The target is a tRNA-specific adenosine deaminase from Eubacteriales, an enzyme that converts adenosine to inosine in tRNA. The binding site lies mostly on two helical stretches, where hydrophobic side chains sit among glutamates and lysines.

Target sequence: MIDEQVNAAEKHILYMKEALAEAEKAFLLGEVPVGAVVVYNDRIIGRGHNLRETMQDGSAHAEIVALRQAAALREDWRLSGSSIYTTVEPCPMCAGALLMFRVENLIYGVKDPKAGAVDSLIDIVRDTRFNHQVKVISGVLEEECKDIIQKFFQQLRKKEEN

Starting minibinder, 75 residues: MDLEKMSKEELIAYARSALARARDIRDNGGSFEDYWNTRREAVQAGYVLSDRTGGDTKSDPDIAEVMQELIREPQ

Computed backbone of the complex, before any changes:
Amino acid sequence: MIDEQVNAAEKHILYMKEALAEAEKAFLLGEVPVGAVVVYNDRIIGRGHNLRETMQDGSAHAEIVALRQAAALREDWRLSGSSIYTTVEPCPMCAGALLMFRVENLIYGVKDPKAGAVDSLIDIVRDTRFNHQVKVISGVLEEECKDIIQKFFQQLRKKEEN
Amino acid sequence: MDLEKMSKEELIAYARSALARARDIRDNGGSFEDYWNTRREAVQAGYVLSDRTGGDTKSDPDIAEVMQELIREPQ
Repeated sequence: MIDEQVNAAEKHILYMKEALAEAEKAFLLGEVPVGAVVVYNDRIIGRGHNLRETMQDGSAHAEIVALRQAAALREDWRLSGSSIYTTVEPCPMCAGALLMFRVENLIYGVKDPKAGAVDSLIDIVRDTRFNHQVKVISGVLEEECKDIIQKFFQQLRKKEEN
Repeated sequence: MDLEKMSKEELIAYARSALARARDIRDNGGSFEDYWNTRREAVQAGYVLSDRTGGDTKSDPDIAEVMQELIREPQ
């Protein structure tokens, strides 16, 4: 019998694999491969992947797509009690969105040193000056999340060399 | 299995076969792990196809079609 701590870690891995599956979809579309899922009561209620180039919409990040789908499903913009899993640390726009949607937990894979707004450039989601804060776990499937990003930019560099 | 040695047509067939098997696993109440591993077989073929186009998968209609199949959520 596995204890609760092992079971919790297994759930985080399971949902990050779902987010990674969304990132894989973005990759195959020629998008930067970021994926996200929103989970409530052990059910995925929102999924998203990066669609910036596909939609020509700078706000079409994985997190935003997933959050909007989750709110529509719950018929409530308040996603209280929900957890979001994202393969890459949220940027400032998405970190702010987590506050606006009242998300309880953020689980992310790999840091974004250039644009990350949780553990890199700034910390938006835990700043006590806001009326809401988000609990954070980082590093879940970190290597897998990093590898797909690196693979994408390696492919992009080959294209630019031609 | 060495996907890098397969032709475009073989990779597309491989990806479609793996997708069908993954959907059968999900539809018949199989484990998430089995579904995940089987789906990733299809995705690996997708990566090889994407790499051969330099990431410009829309430039080949056959590759573009299978990419749409790969991204379609079966639920």

The binder's helix 2 supplies most of the starting interface, running from the target's Leu14 and Lys17, past Glu24, to Gln155 and Lys158. Helix 3 rests against target Lys25, Leu28 and Leu29. Each round makes substitutions in the best design so far, called the template. All structures and binding effects here are computed predictions, not experimental measurements.

## Round 1: R26Y/Q68M/P74R

Does R26Y/Q68M/P74R give better predicted affinity than the starting design has?

Result: Yes, better predicted affinity. The binder's Pro74 has no lasting contact, whereas Arg74 forms a salt bridge with target Glu18, despite the target's positive Arg47 nearby. Binder Glu73 loses both its bridge to target Lys25 and an unfavorable approach to Glu22. Binder position 26 stays off the interface and 68 still only grazes target Leu29, so Arg74 is the likeliest contributor, though it is not tested alone. This becomes the template.

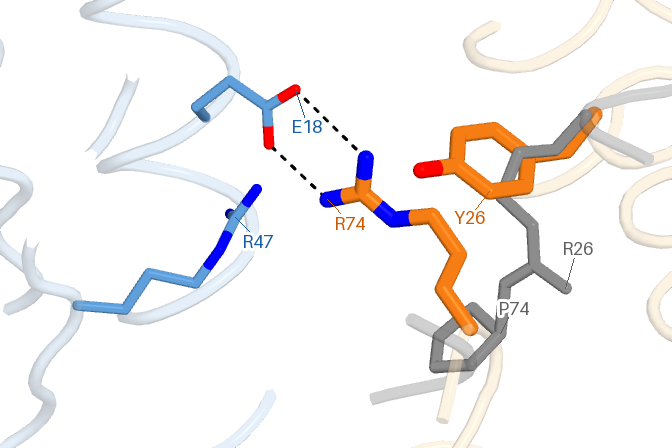
P74R and R26Y with target Glu18 and Arg47; old side chains are gray, new ones orange and target residues blue. Here and below, any dashes link polar atoms that lie close in one sampled model; the description keeps to bonds found in a majority of the models.

## Round 2: R39K/Y47F

What consequence does R39K/Y47F have for predicted binding?

Result: Predicted binding becomes much weaker. On helix 2, binder Arg39 lies against target Ala21, hydrogen-bonds to its backbone and pairs with Glu24. Lys39 keeps the charge but none of these contacts. Binder Phe47 retains the tyrosine's packing and adds more, which points to the loss of arginine's broad hydrogen-bonding tip as the likelier problem.

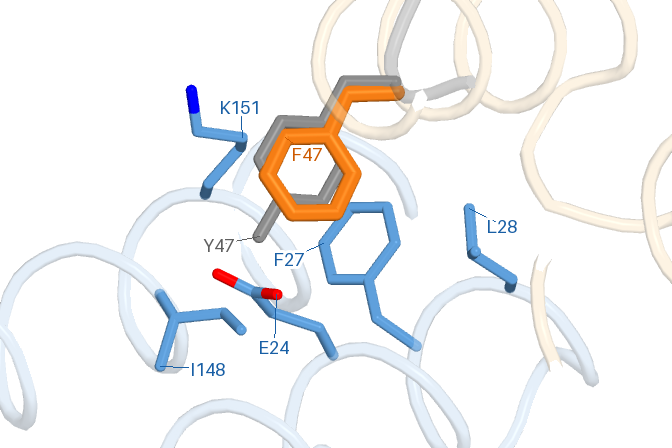
Y47F with target Glu24, Phe27, Leu28, Ile148 and Lys151.

## Round 3: D51Y/G55T

Is any binding benefit expected from D51Y/G55T?

Result: None. It's a large predicted liability. Binder Asp51 forms a salt bridge with target Lys158, while Tyr51 simply leans on Lys158 and Gln155. In the following loop, Thr55 also presses against target Gln155, which glycine only skims. The added packing apparently cannot offset the lost charge pair or loop flexibility.

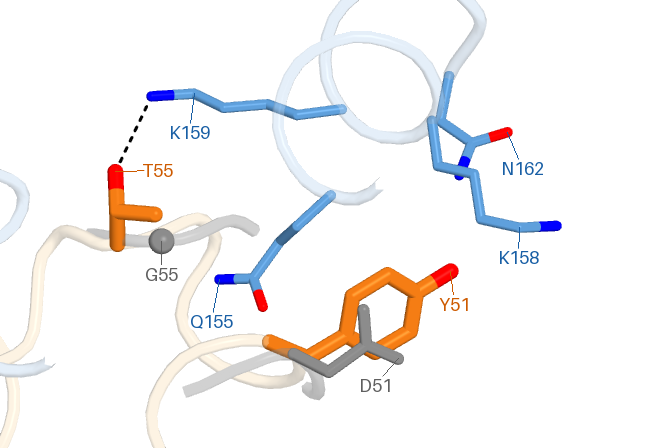
D51Y and G55T with target Gln155, Lys158, Lys159 and Asn162.

## Round 4: W36Y/R74Y

Would W36Y/R74Y be expected to hurt how the binder sticks?

Result: Yes, it's predicted to hurt badly. In the template, Trp36 spreads across target Lys17, Leu20 and Ala21, and Arg74 pairs with target Glu18. The variant has no reliable modelled placement, so the smaller ring and the missing charge both remain suspects.

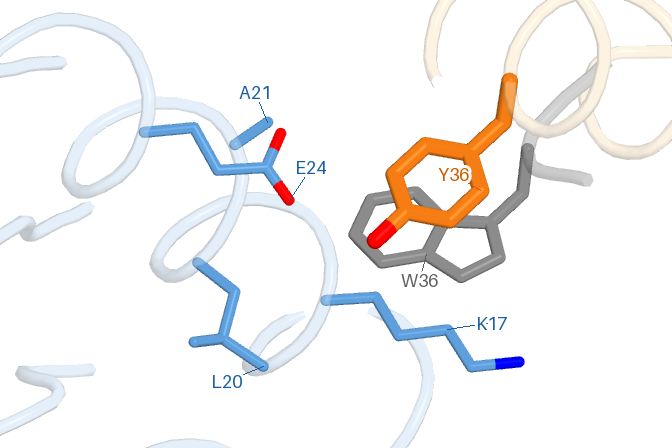
W36Y with target Lys17, Leu20, Ala21 and Glu24.

## Round 5: V43K/G55N

True or false: compared with the template, V43K/G55N changes predicted binding very little.

Result: False; predicted binding deteriorates sharply. Binder Val43 sits against target Glu24, and binder Gly55 skims target Gly30 and Gln155. Lysine looks like a natural partner for that glutamate, but may be too long for valine's space. The modelled complex is too uncertain to confirm this.

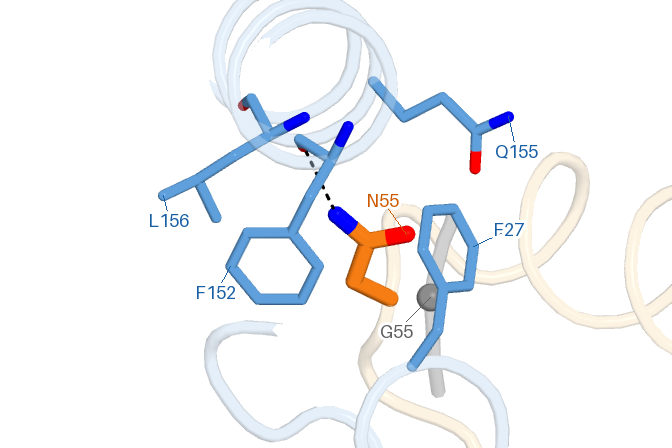
G55N with target Phe27, Phe152, Gln155 and Leu156.

## Round 6: R39V/R40K/Y47R

Is R39V/R40K/Y47R estimated to strengthen, weaken or preserve binding?

Result: It weakens binding greatly, by this estimate. Both binder arginines that pair with target Glu24 are replaced, and the ring lying on target Phe27, Leu28 and Lys151 gives way to a positive charge. No trustworthy pose emerges to show which loss matters most.

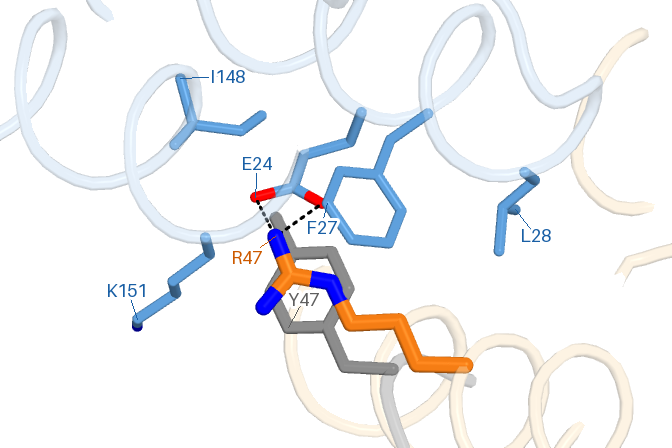
Y47R with target Glu24, Phe27, Leu28, Ile148 and Lys151.

## Round 7: R39Y/M67L

Does R39Y/M67L give better predicted affinity than the template has?

Result: No, far poorer predicted affinity. Binder Tyr39 only brushes target Ala21, Glu24 and Lys25, without arginine's salt bridge or backbone hydrogen bond. On helix 3, the shorter Leu67 scarcely reaches target Leu28, where methionine packs. Binder Ser50 also loses its hydrogen bond to target Gln155, suggesting a broadly loosened interface.

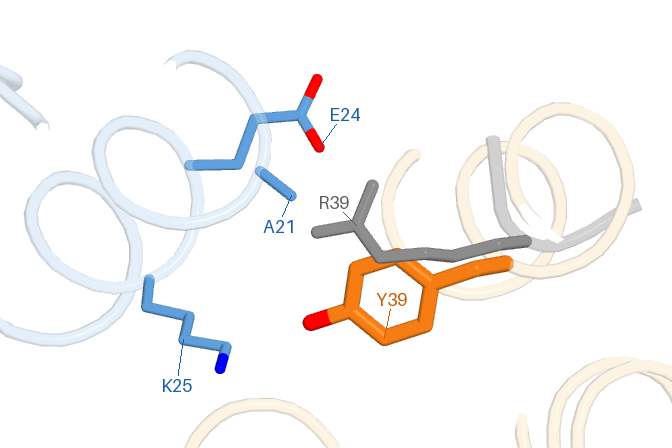
R39Y with target Ala21, Glu24 and Lys25.

## Round 8: V43S/D51S/R74N

What does V43S/D51S/R74N do to modelled binding?

Result: Modelled binding becomes much weaker. Small, neutral polar residues replace the valine resting on target Glu24 and the charged partners of target Lys158 and Glu18. They cannot form those salt bridges, a plausible cause, although the variant's position on the target is unresolved.

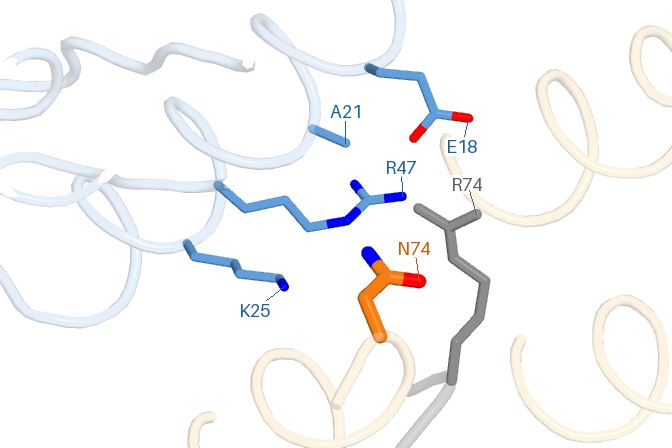
R74N with target Glu18, Ala21, Lys25 and Arg47.

## Round 9: M67Y/R74M

Any predicted binding benefit from M67Y/R74M?

Result: None. It's predicted to be a serious liability. A rigid ring replaces the flexible methionine against target Leu28, and binder Met74 offers length but no charge for target Glu18. Either could be responsible, and there is no dependable pose to separate them.

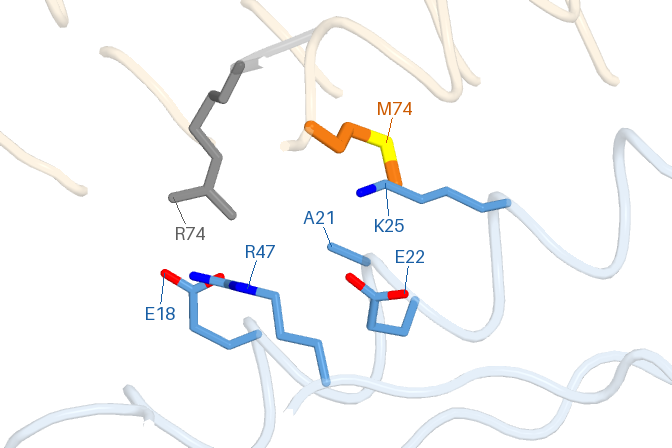
R74M, with the variant laid onto the template's pose, near target Glu18, Ala21, Glu22, Lys25 and Arg47.

## Round 10: W36Y/E73D

Would W36Y/E73D hurt the binder's predicted hold on the target?

Result: No, no real effect is predicted. Binder Tyr36 keeps tryptophan's contact with target Lys17 but gives up Leu20 and Ala21. Binder Asp73 forms a salt bridge with target Lys25, which Glu73 hardly reaches. The two effects may cancel, or both may be small. This hints that R74Y is the costlier half of round 4. The template stays unchanged.

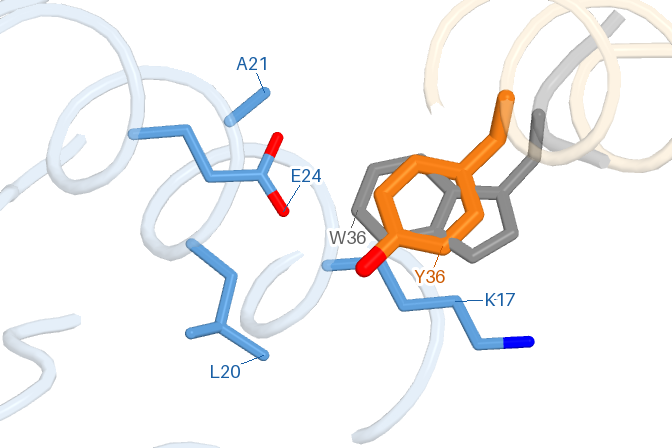
W36Y beside target Lys17, Leu20, Ala21 and Glu24.

## Round 11: R40Y/V43L

True or false: R40Y/V43L makes little difference to predicted binding.

Result: False; predicted binding deteriorates severely. Binder Arg40 and Val43 both sit against target Glu24, with the arginine also forming a salt bridge. Tyrosine removes that charge and leucine adds bulk, which may spoil the fit, but the new contacts cannot be modelled with confidence.

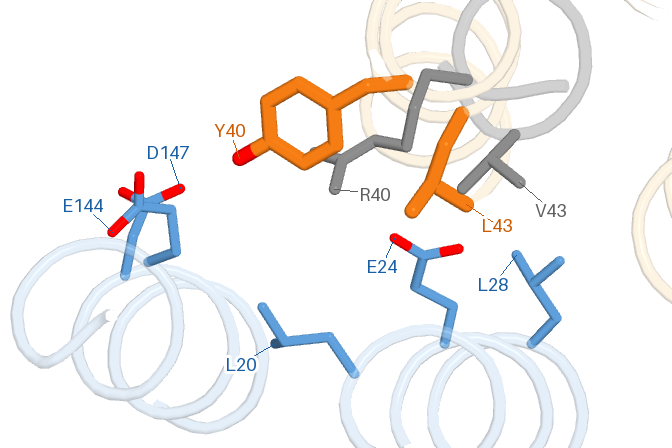
R40Y and V43L with target Leu20, Glu24, Leu28, Glu144 and Asp147.

## Round 12: G46A/G54N

By the best estimate, does G46A/G54N strengthen, weaken or preserve binding?

Result: It strengthens binding greatly, by this estimate. Both glycines make only glancing contact. Now Ala46, in helix 2, sets its methyl group against target Leu28, and Asn54, in the loop, lies against target Lys159. Alanine also generally favors a helix more than glycine does. Filling small gaps is a reasonable explanation, though neither substitution can take sole credit.

Elsewhere, binder Asp51 gains a hydrogen bond to target Gln155, binder Ile71 reaches target Leu28, and binder Glu73 gains a backbone hydrogen bond with target Lys25. The binder's Arg40 and Tyr47 stop packing against target Glu24 and Leu28, respectively, though Arg40 keeps its salt bridge. This becomes the template.

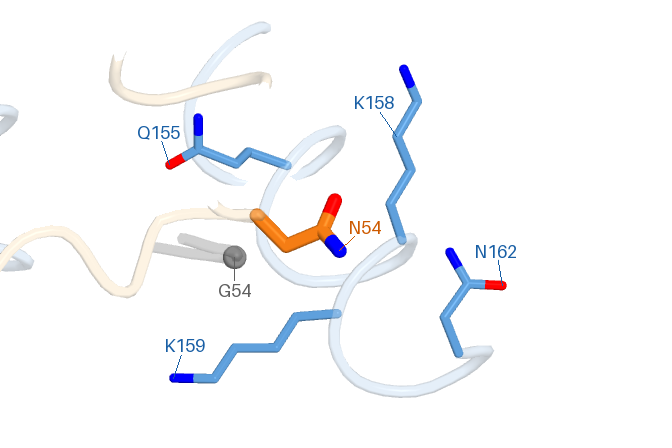
G54N with target Gln155, Lys158, Lys159 and Asn162.

## Round 13: R39K/R74Y

Does R39K/R74Y improve on the new template's predicted affinity?

Result: No, predicted affinity is far poorer. The substitutions remove the arginines that pair with target Glu24 and Glu18, and the binder finds no convincing pose. The outcome echoes rounds 2 and 4, each of which contains one of these changes.

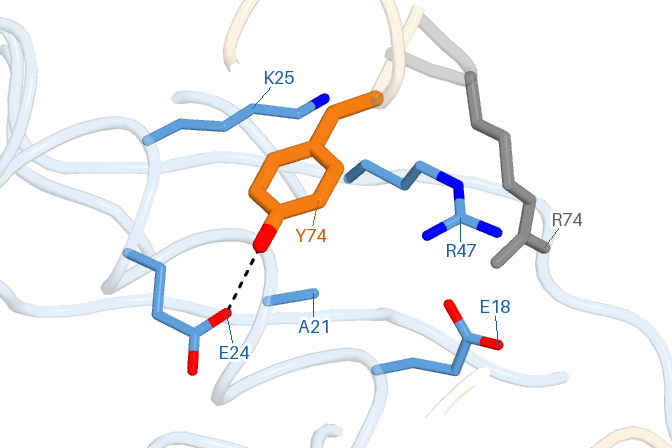
R74Y with target Glu18, Ala21, Glu24, Lys25 and Arg47.

## Round 14: W36D/D51Q/G55L

What consequence does W36D/D51Q/G55L have for computed binding?

Result: Computed binding becomes much weaker. A small, charged aspartate seems poorly suited to cover target Leu20 and Ala21 as tryptophan does. Binder Asp51 and Gly55, which respectively hydrogen-bond to and graze target Gln155, change too, and the uncertain pose leaves the cause open.

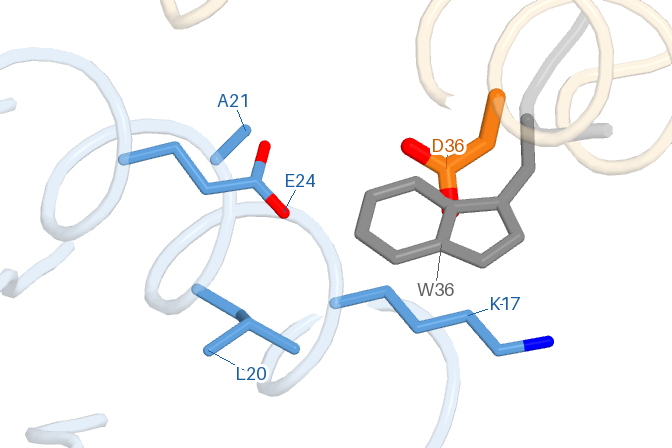
W36D, with the variant laid onto the template's pose, near target Lys17, Leu20, Ala21 and Glu24.

## Round 15: Y26V/G55H/L70W

Does Y26V/G55H/L70W bring any predicted benefit?

Result: None. It's a major predicted liability. Binder Tyr26 is off the interface, but the other substitutions put rings where glycine skims target Gln155 and leucine meets target Leu28. Crowding is plausible, though no reliable complex is available to check it.

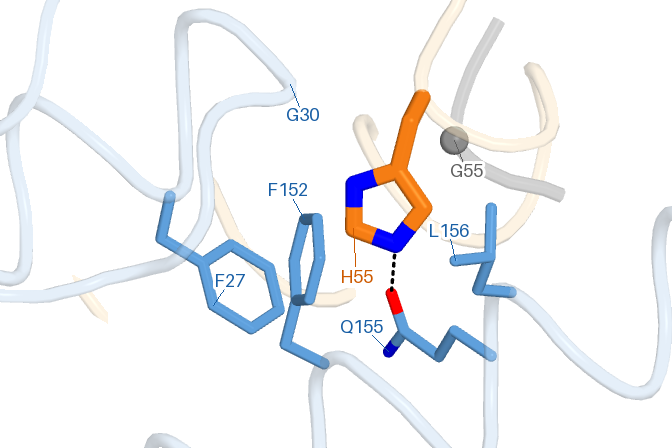
G55H with target Phe27, Gly30, Phe152, Gln155 and Leu156.

## Round 16: Y26R/R74Y

Would Y26R/R74Y hurt predicted binding?

Result: Yes, it's predicted to hurt a great deal. Binder Tyr74 settles against target Ala21 and Lys25, but the salt bridge to Glu18 is gone. Other contacts shift, and binder Ala46 leaves target Leu28. Since binder position 26 holds no lasting contact either way, losing Arg74 is the likelier cause, though an indirect effect through helix 1 is possible.

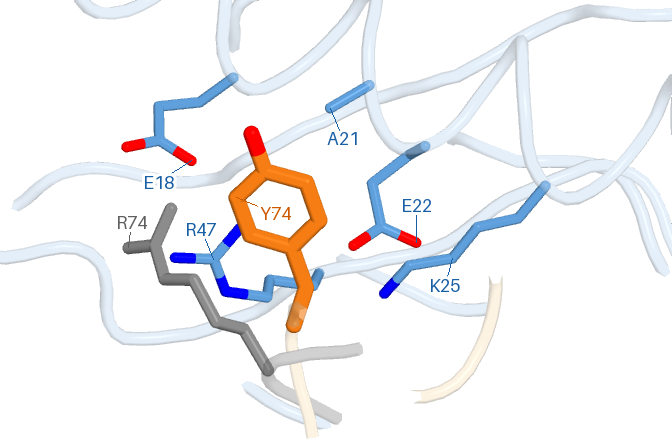
R74Y with target Glu18, Ala21, Glu22, Lys25 and Arg47.

## Round 17: W36Y/R40E/E41Q

True or false: W36Y/R40E/E41Q leaves predicted binding nearly unchanged.

Result: False; predicted binding deteriorates. Binder Glu40 puts a negative charge beside target Glu24, turning a salt bridge into likely repulsion. Binder Tyr36 again keeps only target Lys17, and position 41 stays clear of the target. Given round 10, the charge reversal is the leading suspect, although Tyr36 lacks Asp73's possible help here.

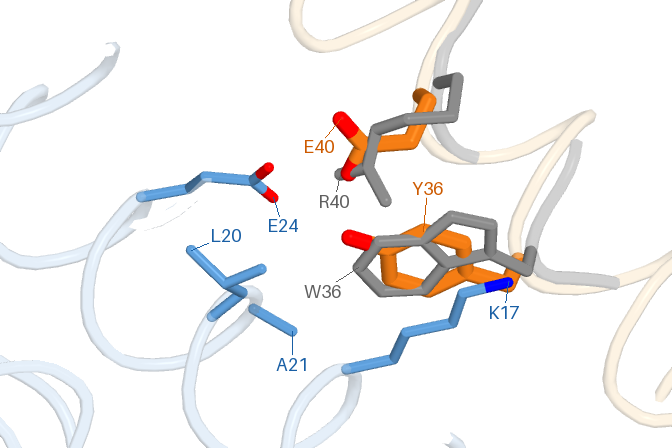
W36Y and R40E with target Lys17, Leu20, Ala21 and Glu24.

## Round 18: R40F/E73I/R74L

Is R40F/E73I/R74L expected to strengthen, weaken or preserve binding?

Result: It weakens binding greatly, by this estimate. The salt bridges to target Glu24 and Glu18 disappear, as does the backbone hydrogen bond with Lys25. The hydrophobic replacements seem to return little: binder Phe40 and Leu74 merely graze target Glu24 and Lys25, respectively, and Ile73 finds no stable partner. Binder Trp36, Arg39 and Ala46 also lose packing.

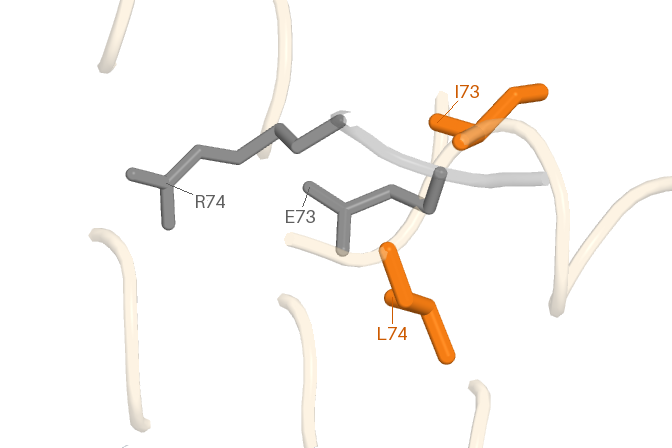
R74L and E73I, with the old binder laid onto the new pose and no target residue close enough to draw.

## What this target wants

The best design comes from round 12 and carries R26Y/G46A/G54N/Q68M/P74R. It is predicted to bind far better than the start, with a confidently modelled interface.

Final sequence: MDLEKMSKEELIAYARSALARARDIYDNGGSFEDYWNTRREAVQAAYVLSDRTNGDTKSDPDIAEVMMELIRERQ

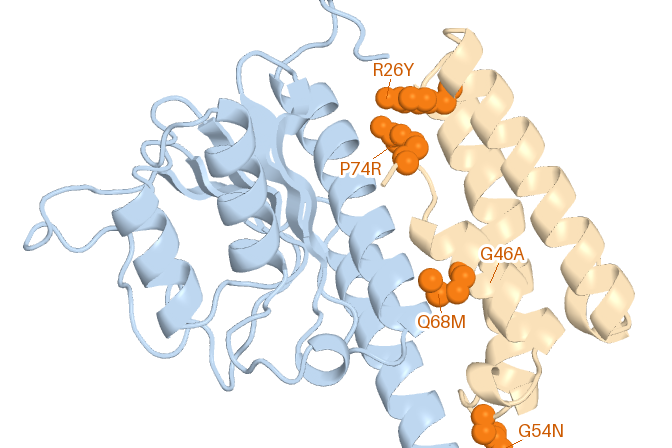
The final complex, with the target pale blue, the binder pale orange and side chains that differ from the start as orange spheres.

Every round changes several residues, so lessons about single positions are inferences. The predictions most consistently favor binder arginines facing the target's glutamates: Arg39 and Arg40 at Glu24, and Arg74 at Glu18. Every variant that replaces one fares worse, even when lysine preserves the charge at 39 or 40.

They also favor closely fitted packing. Binder Trp36 covers target Lys17, Leu20 and Ala21, with tyrosine tolerated alongside Asp73. The binder's compact Val43 meets target Glu24, its Tyr47 lies on target Phe27 and Lys151, and its Ala46, Met67, Leu70 and Ile71 gather around target Leu28. At one end, polar binder residues Ser50, Asp51 and Asn54 engage target Gln155 and Lys159. At the other, binder Phe32 and Glu33 contact the area around target Lys17, though neither is varied.

The predictions argue against trading salt bridges for hydrophobic bulk, placing an acid beside target Glu24, or enlarging binder Val43, Gly55, Met67 or Leu70. They favor keeping the charge pairs and adding modest side chains at binder positions 46 and 54, where glycine falls just short of the target.